# Side-chain preferences of a minibinder against a UXT homolog

The starting design is a 69-residue minibinder of strands and loops, modelled against the strands and adjoining helical surface of the protein UXT homolog from Cucujiformia.

Target sequence: MNVNEVQEKVKEYENFIEDKLKRDLEDIVVILKDKSTKLKDWEEVKTTVKTIRRSKEKNRDMVVKVNIGGGILAQGEISDLEQIYIDVGLGYMLEMNHEEADRYADIRMNLLKKEIAHFRKMAVDVKVNIKLILLALSELQATLTPTNLSTSNK

Starting design: RKIKPFPGKLLLKPVNVTASNGKRLRVALELKAAPDGGLSVPSVFLIDPDTDEIVPEPTDWTAEVTLKN

Co-folded model of the target and the binder:
Amino acid sequence: MNVNEVQEKVKEYENFIEDKLKRDLEDIVVILKDKSTKLKDWEEVKTTVKTIRRSKEKNRDMVVKVNIGGGILAQGEISDLEQIYIDVGLGYMLEMNHEEADRYADIRMNLLKKEIAHFRKMAVDVKVNIKLILLALSELQATLTPTNLSTSNK
Amino acid sequence: RKIKPFPGKLLLKPVNVTASNGKRLRVALELKAAPDGGLSVPSVFLIDPDTDEIVPEPTDWTAEVTLKN
């Protein structure tokens, strides 16, 4: 392989790292941030369901008082704390009891945990590929350095 | 048991109320666990019972939620 062919390969590897691998890594980080946020949101749902259950066990009713303006008042008493609506995506909320909601949240969290583990592994694989290519570049450039040290500065 | 999407992650089943002028409304409460271990109600939604759509909030409307036995 002549000097021109080595320099073309080095440029190809450098472009692949910058244009493909580093971009892939950035995309994976964005996905991981989104999924981690969603996982935390579901953890909060589980905590909220447990708190509602404790309030229901204490047999406490909720009272809502609404002033809709102009001296127009409405009051409601809420005694059914068992049935809740959970955002399940696709533009829908589903009516569930506490056990159903807790189970649904567990399913969604387990899926998110698996996806996070998958994308973390993908990020490691991309980082390994970057390191392997950098090693190959170092070896390829070493074939030039002993011969071209005094003449390669253009 | 599907319903139209509402703002918020977890809502109590809406309750029917009658206003002092006789108008019928539904009220949906968003619930969230508070850091102190109690319940908070970050949002309250007014729903038109005929359309099941969120009613636009009037100027100066307020909502208060309390627990009692």
């Amino acid at each position: 392989m002549n000097v021109n062919e080595v320099q073309e390969k080095v440029k190809e590897y450098e472009n692949f790292i910058e244009d493909k691998l580093k971009r892939d890594l950035e995309d994976i980080v964005v996905i991981l941030k989104d999924k981690s946020t969603k996982l935390k949101d579901w953890e909060e749902v589980k905590t909220t369901v447990k708190t509602i259950r404790r309030s229901k066990e204490k047999n406490r009713d909720m009272v809502v008082k609404v002033n809709i303006g102009g001296g127009i008042l409405a009051q409601g008493e809420i005694s059914d704390l068992e049935q809740i609506y959970i955002d399940v995506g696709l533009g829908y909320m589903l009516e569930m009891n506490h056990e159903e909601a807790d189970r649904y949240a567990d399913i969604r969290m387990n899926l998110l945990k698996k996806e996070i583990a998958h994308f973390r592994k993908m990020a490691v694989d991309v980082k390994v590929n970057i390191k392997l290519i950098l090693l190959a570049l170092s070896e390829l450039q070493a074939t030039l350095t002993p011969t071209n040290l005094s003449t390669s500065n253009k | 048991r599907k319903i139209k999407p509402f703002p918020g992650k977890l809502l109590l089943k809406p309750v029917n109320v009658t206003a002092s002028n006789g108008k019928r409304l539904r009220v949906a409460l968003e619930l969230k666990a508070a850091p102190d271990g109690g319940l908070s109600v970050p949002s309250v939604f007014l729903i038109d019972p005929d359309t099941d759509e969120i009613v636009p909030e009037p100027t100066d409307w307020t909502a208060e939620v309390t627990l009692k036995n």

Near its N-terminus, the binder forms backbone hydrogen bonds with target Gln83, Tyr85, Asp87 and Met93, while its C-terminal segment pairs with the target from Asp61 to Asn67. Binder Leu10, Leu31, Ala33 and Leu39 rest against the target helix bearing Thr48 and Ile52, and binder Val15 and Leu29 meet target Ile78. All structures and binding outcomes here are computed predictions, not measurements.

## The hydrophobic face and the strand edges

The mutant carrying L10F and T66W, set against the starting design, is a weaker predicted binder. Phe10 keeps the leucine's contacts with target Thr48, Ile52, Ile84 and Ile86 and adds Val45 and Val49. Trp66 retains the backbone bond to target Val63 and now lies against Val63 and Lys65, while binder Leu29 loses target Ile78. Added contact is no advantage here, though neither swap can be blamed alone.

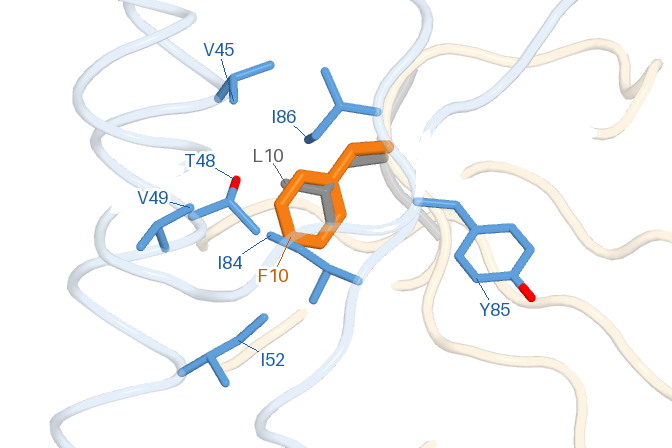
L10F near target Val45, Thr48, Val49, Ile52, Ile84 and Ile86, with the old side chain gray, the new one orange and target residues blue. Here and below, any dashes link polar atoms that lie close in one sampled model; the text goes by what most predictions agree on, which may be fewer bonds.

Binding after L12Y and A63E is predicted to be weaker. Tyr12 reaches target Ile78 as well as the leucine's partner Leu81, and position 63 stays peripheral. The binder shifts, losing the salt bridge from its Lys13 to target Glu95 and the contacts of its Val15 and Val17 with target Ile78 and Ala74, which may explain the cost.

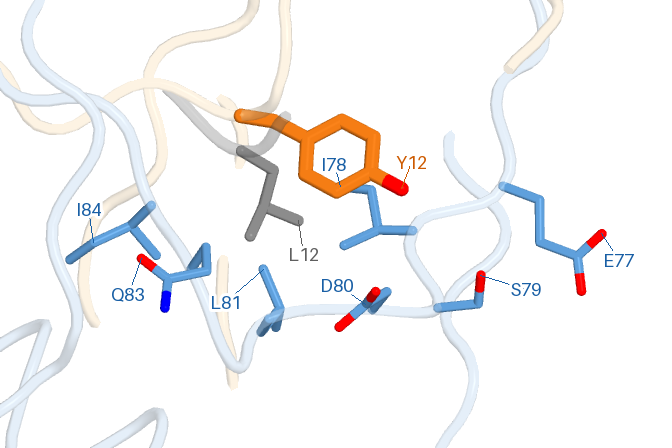
L12Y near target Ile78, Leu81 and Ile84.

Introduced into the binder, L29R gives a predicted affinity that is severely compromised. Leu29 rests against target Ile78, whereas the arginine mutant cannot be placed reliably on the target. A charged group is probably hard to accommodate on this nonpolar patch.

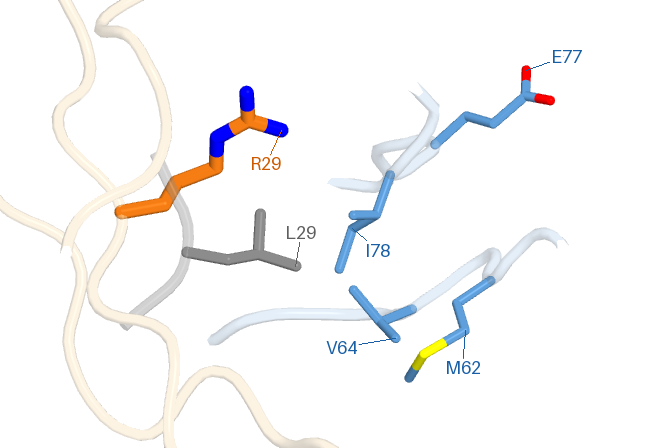
L29R near target Met62, Val64, Glu77 and Ile78.

The computed effect of P14V on binding is favorable, and this mutant becomes the best design so far. Valine touches target Tyr85 just as proline does, but it suits a strand better and restores a backbone NH, which may let the segment settle differently. Nearby, binder Leu10 leaves target Thr48 and Ile84 for Asp41, Trp42 and Val45, and binder Lys9 gives up its backbone bond to target Asp87.

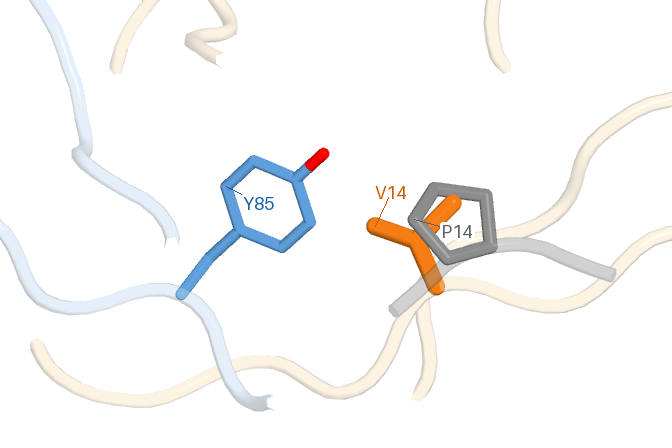
P14V beside target Tyr85.

## Binder position 39 and the chain ends

Carrying K2H and L39E, the modelled complex appears far less stable than the best design so far. Beforehand, binder Lys2 contacts target Tyr92 and binder Leu39 covers target Thr51 and Ile52; afterwards, no dependable arrangement emerges. A carboxylate against that helical patch is a plausible cause, although the swaps are not tested separately.

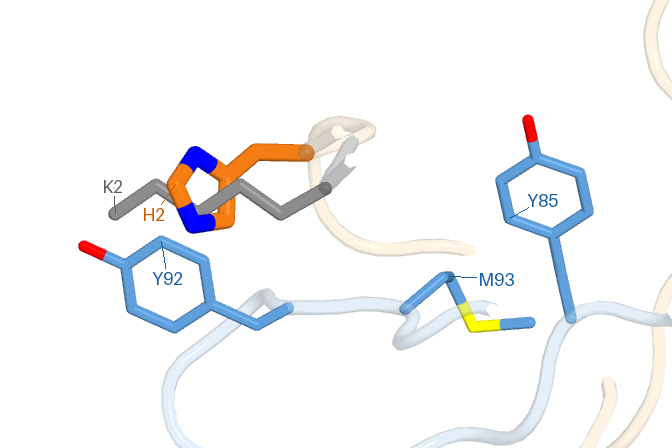
K2H near target Tyr85, Tyr92 and Met93.

In the mutant with R26L and L39H, predicted recognition of the target is far poorer than in the best design so far. Binder Arg26 only grazes target Tyr85, and neither new residue keeps a consistent contact. Losing the leucine's hold on target Thr51 and Ile52 seems the likelier cause.

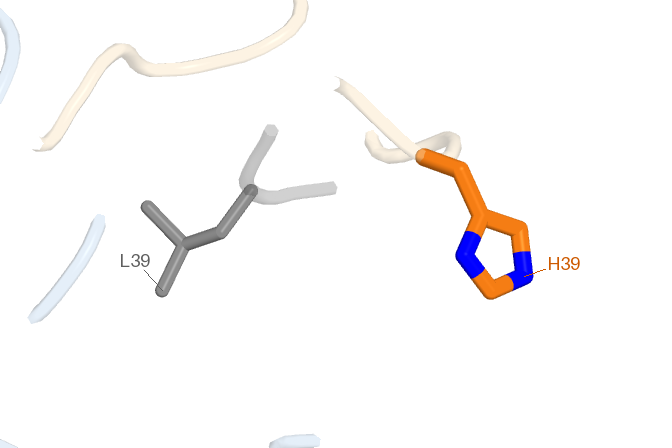
L39H, with the old binder laid onto the new pose and no target residue close enough to draw.

The L67P mutant, set against the best design so far, is a stronger predicted binder, and the swap is carried forward with P14V. Proline touches target Arg60 and Met62 as leucine does, so the local contacts do not explain the gain. Further away, binder Arg1 picks up target Tyr85, and binder Leu11 picks up target Val45.

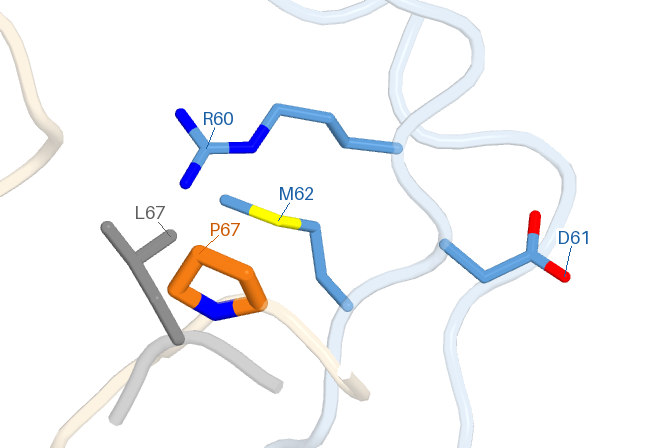
L67P beside target Arg60, Asp61 and Met62.

Binding after L39R is expected to be far weaker. Leu39 by now contacts target Thr51, Ile52 and Leu81, while arginine finds no lasting partner. This swap isolates the position and, in keeping with the glutamate and histidine mutants, suggests that the patch needs a nonpolar side chain.

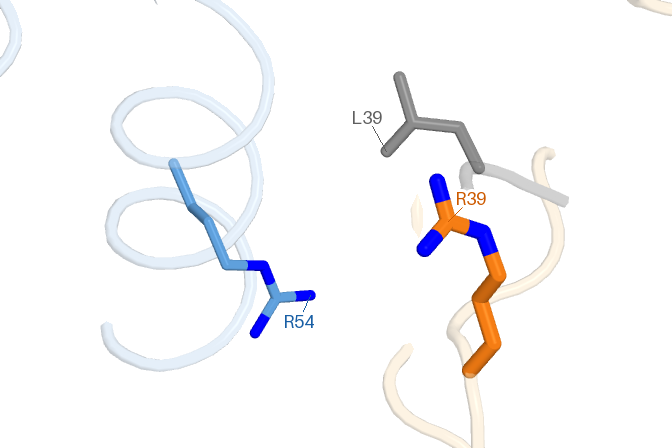
L39R near target Arg54, with the old binder laid onto the new pose.

## The binder's loops and first two strands

Introduced into the binder, S20W gives a computed affinity that is roughly conserved, and the swap is not kept. The serine's backbone bond to target Leu73 disappears, and tryptophan merely brushes target Ile72 and Leu73. That bond may contribute little, or a new contact between binder Trp61 and target Val66 may compensate.

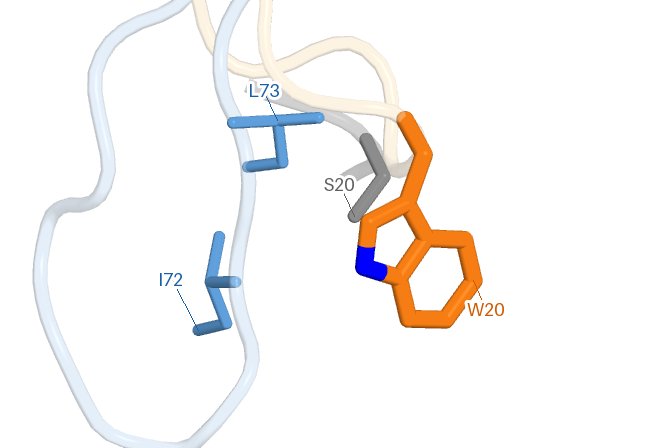
S20W beside target Ile72 and Leu73.

The joint effect of K4A and L11F on predicted binding is about neutral, and neither is retained. Where Lys4 makes only glancing contact, Ala4 touches target Tyr85 and forms a backbone bond with target Met93. Phe11 keeps the leucine's target partners Val45, Thr48, Ile84 and Ile86 and adds Val49, so this pocket seems to have room for a ring.

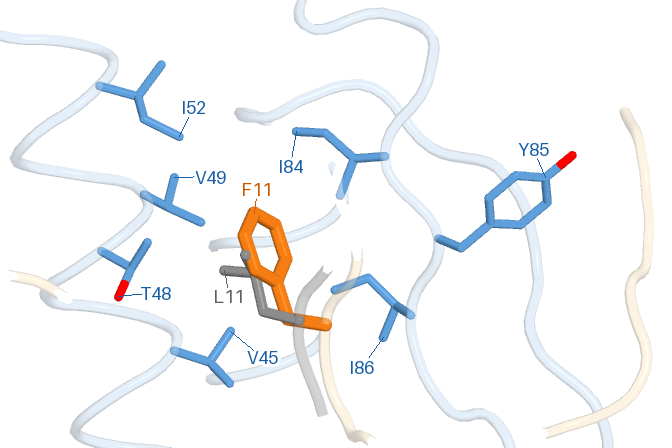
L11F among target Val45, Thr48, Val49, Ile84 and Ile86.

Carrying K2Y and L31W, the modelled complex appears less stable than the best design so far. Tyr2 adds target Leu94 to the existing Tyr92 contact, and Trp31 presses on target Ile52 and Leu81, which Leu31 now only skims. However, binder Lys32 loses its salt bridge to target Glu44, and binder Arg1 leaves target Tyr85. These losses may outweigh the extra packing.

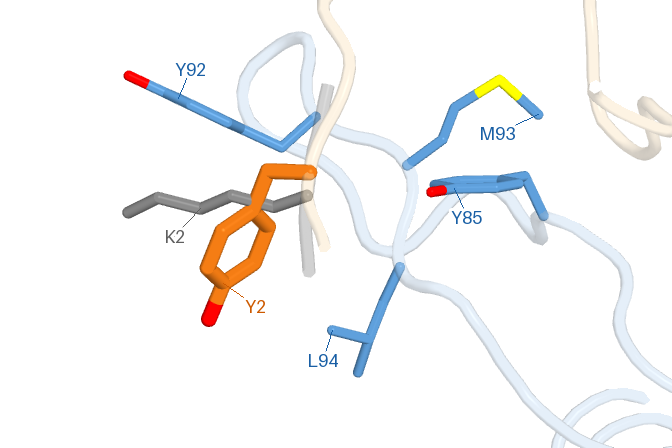
K2Y near target Tyr85, Tyr92, Met93 and Leu94.

In the P5D mutant, predicted recognition of the target is about equal to that of the best design so far, which stays unchanged. Pro5 lies against target Gly91, Tyr92 and Met93. Aspartate keeps the first two and gains a backbone bond to Gly91, but it approaches the like charge of target Asp87, so the effects may cancel.

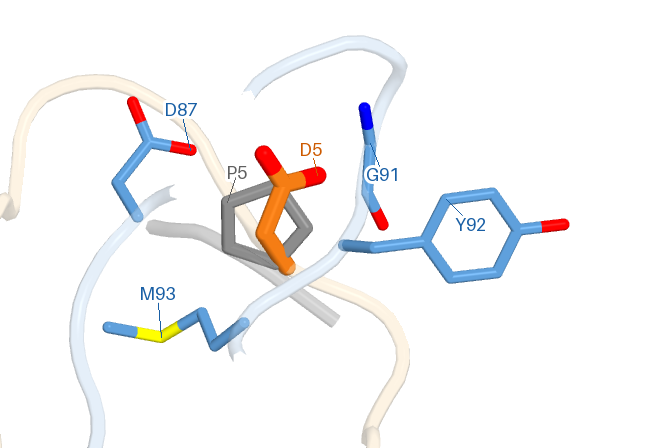
P5D near target Asp87, Gly91, Tyr92 and Met93.

Binding after S20L is predicted to be about the same, and serine stays. Like tryptophan, leucine gives up the backbone bond to target Leu73 and makes only slight contact there. Both mutants suggest that this binder loop position is tolerant but gains nothing from hydrophobic bulk.

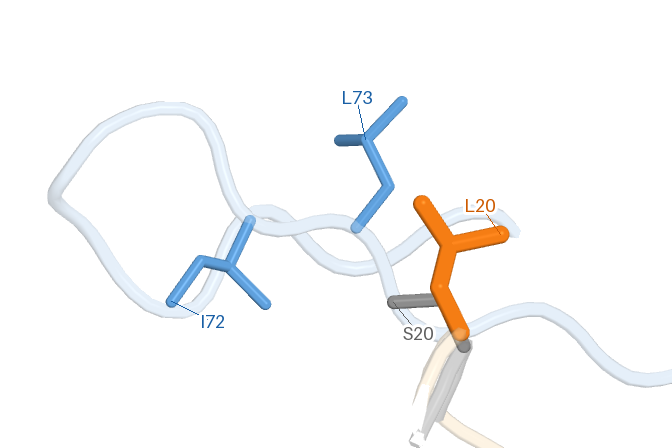
S20L beside target Ile72 and Leu73.

## The surface around target Thr48

Introduced into the binder, L11T gives a predicted affinity that is compromised. Leu11 spans the target's helical Val45 and Thr48 and its strand residues Ile84 and Ile86. Threonine trades this packing for a hydrogen bond to the backbone of target Tyr85, and is probably too short and polar to fill the pocket.

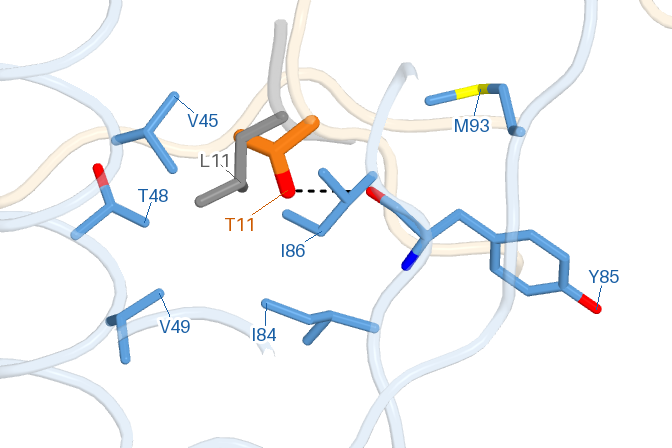
L11T among target Val45, Thr48, Ile84, Tyr85 and Ile86.

The computed effect of L31E on binding is unfavorable. Leu31 sits loosely by target Thr48, Ile52 and Leu81, and glutamate only grazes Thr48. The salt bridge between binder Lys32 and target Glu44 is lost, as in the Trp31 mutant, along with hydrogen bonds from binder Lys13 to the target backbone at Asp80 and Gln83. The cost may therefore be largely indirect.

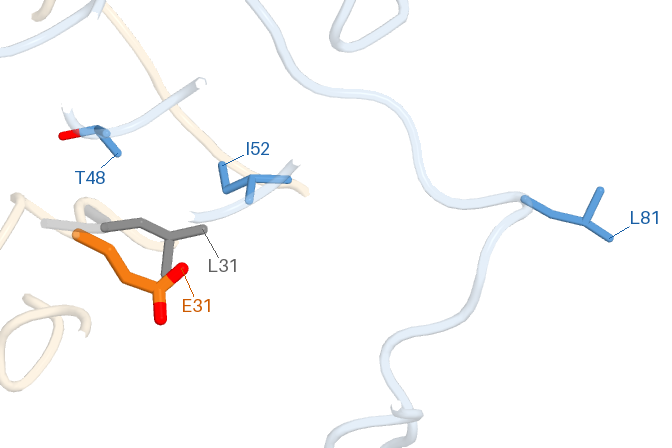
L31E near target Thr48, Ile52 and Leu81.

Carrying L11M, the modelled complex appears about as stable as the best design so far, so leucine remains. Methionine reaches the same target residues, Val45, Thr48, Ile84 and Ile86. Taken with the phenylalanine and threonine mutants, this suggests that sufficient nonpolar bulk matters more here than exact shape.

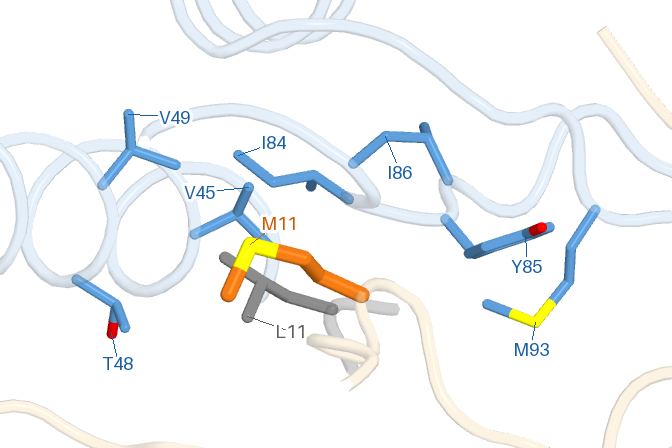
L11M among target Val45, Thr48, Ile84 and Ile86.

## The target's Gly91 loop and Ala74 strand

In the mutant with P5K and F6S, predicted recognition of the target is improved over the best design so far, and both swaps are kept. Lys5 retains only target Tyr92 among the proline's partners. Ser6, replacing a phenylalanine that scarcely reaches target Met93, forms a backbone bond with target Gly91 and nestles against Gly91, Tyr92 and Met93. The pair may let the main chain follow this loop more closely, but neither swap can be credited alone.

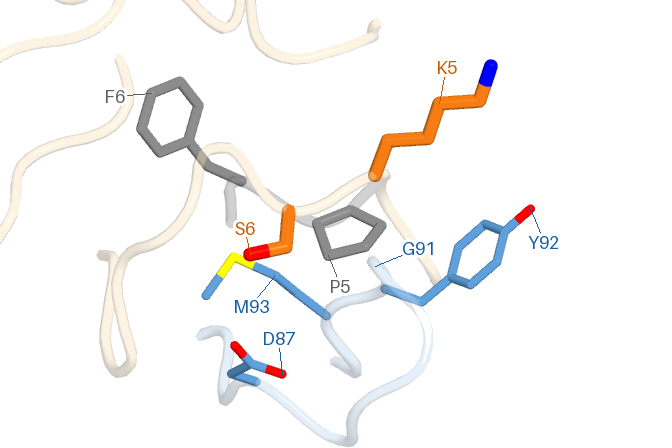
P5K and F6S near target Asp87, Gly91, Tyr92 and Met93, with the old binder laid onto the new pose.

Binding after V17D is predicted to be far weaker. Val17 sits against target Val64, Ala74 and Gln75, whereas aspartate holds no stable contact. The binder shifts, and its Ser6 loses target Gly91 and Met93. The likely reason is that aspartate is both costly to bury and poorly suited to a strand.

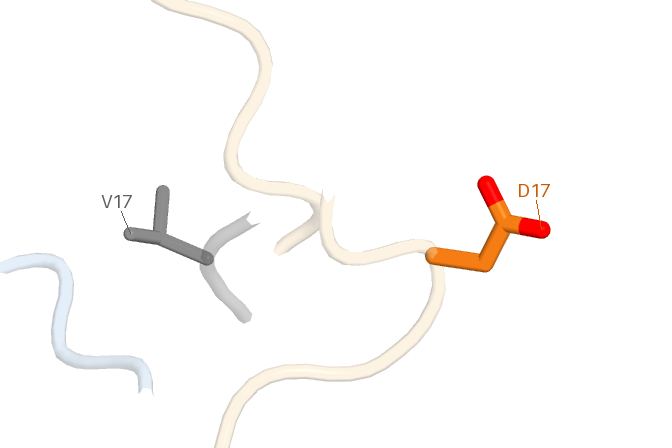
V17D, with the old binder laid onto the new pose and no target residue close enough to draw.

## The interface as a whole

The best design overall carries P5K, F6S, P14V and L67P. Its predicted binding is far better than that of the start, and its interface is modelled with confidence.

Final design: RKIKKSPGKLLLKVVNVTASNGKRLRVALELKAAPDGGLSVPSVFLIDPDTDEIVPEPTDWTAEVTPKN

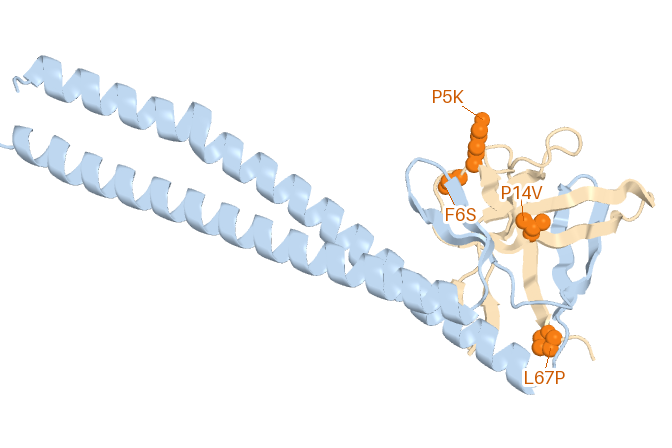
The whole final complex, with the target pale blue, the binder pale orange and the side chains that differ from the start as orange spheres.

The predictions favor a binder that pairs its backbone with the target's strands and covers the adjoining surface with nonpolar side chains. The main anchors appear to be binder Leu39 on target Thr51 and Ile52, binder Val17 on target Val64, Ala74 and Gln75, and binder position 11 between target Val45, Thr48, Ile84 and Ile86. Position 11 accepts leucine, methionine and apparently phenylalanine, while leucine remains the preferred residue among those tried at binder positions 29 and 31.

Along the binder's paired segments, the predictions favor valine at 14, proline at 67, and lysine at 5 together with serine at 6, with position 20 comparatively free. They disfavor charge at binder positions 17, 29, 31 and 39, and a short polar residue at 11. None of the mutants with added aromatic bulk improves predicted binding, so extra contact is best weighed against what it displaces, such as the salt bridge from binder Lys32 to target Glu44.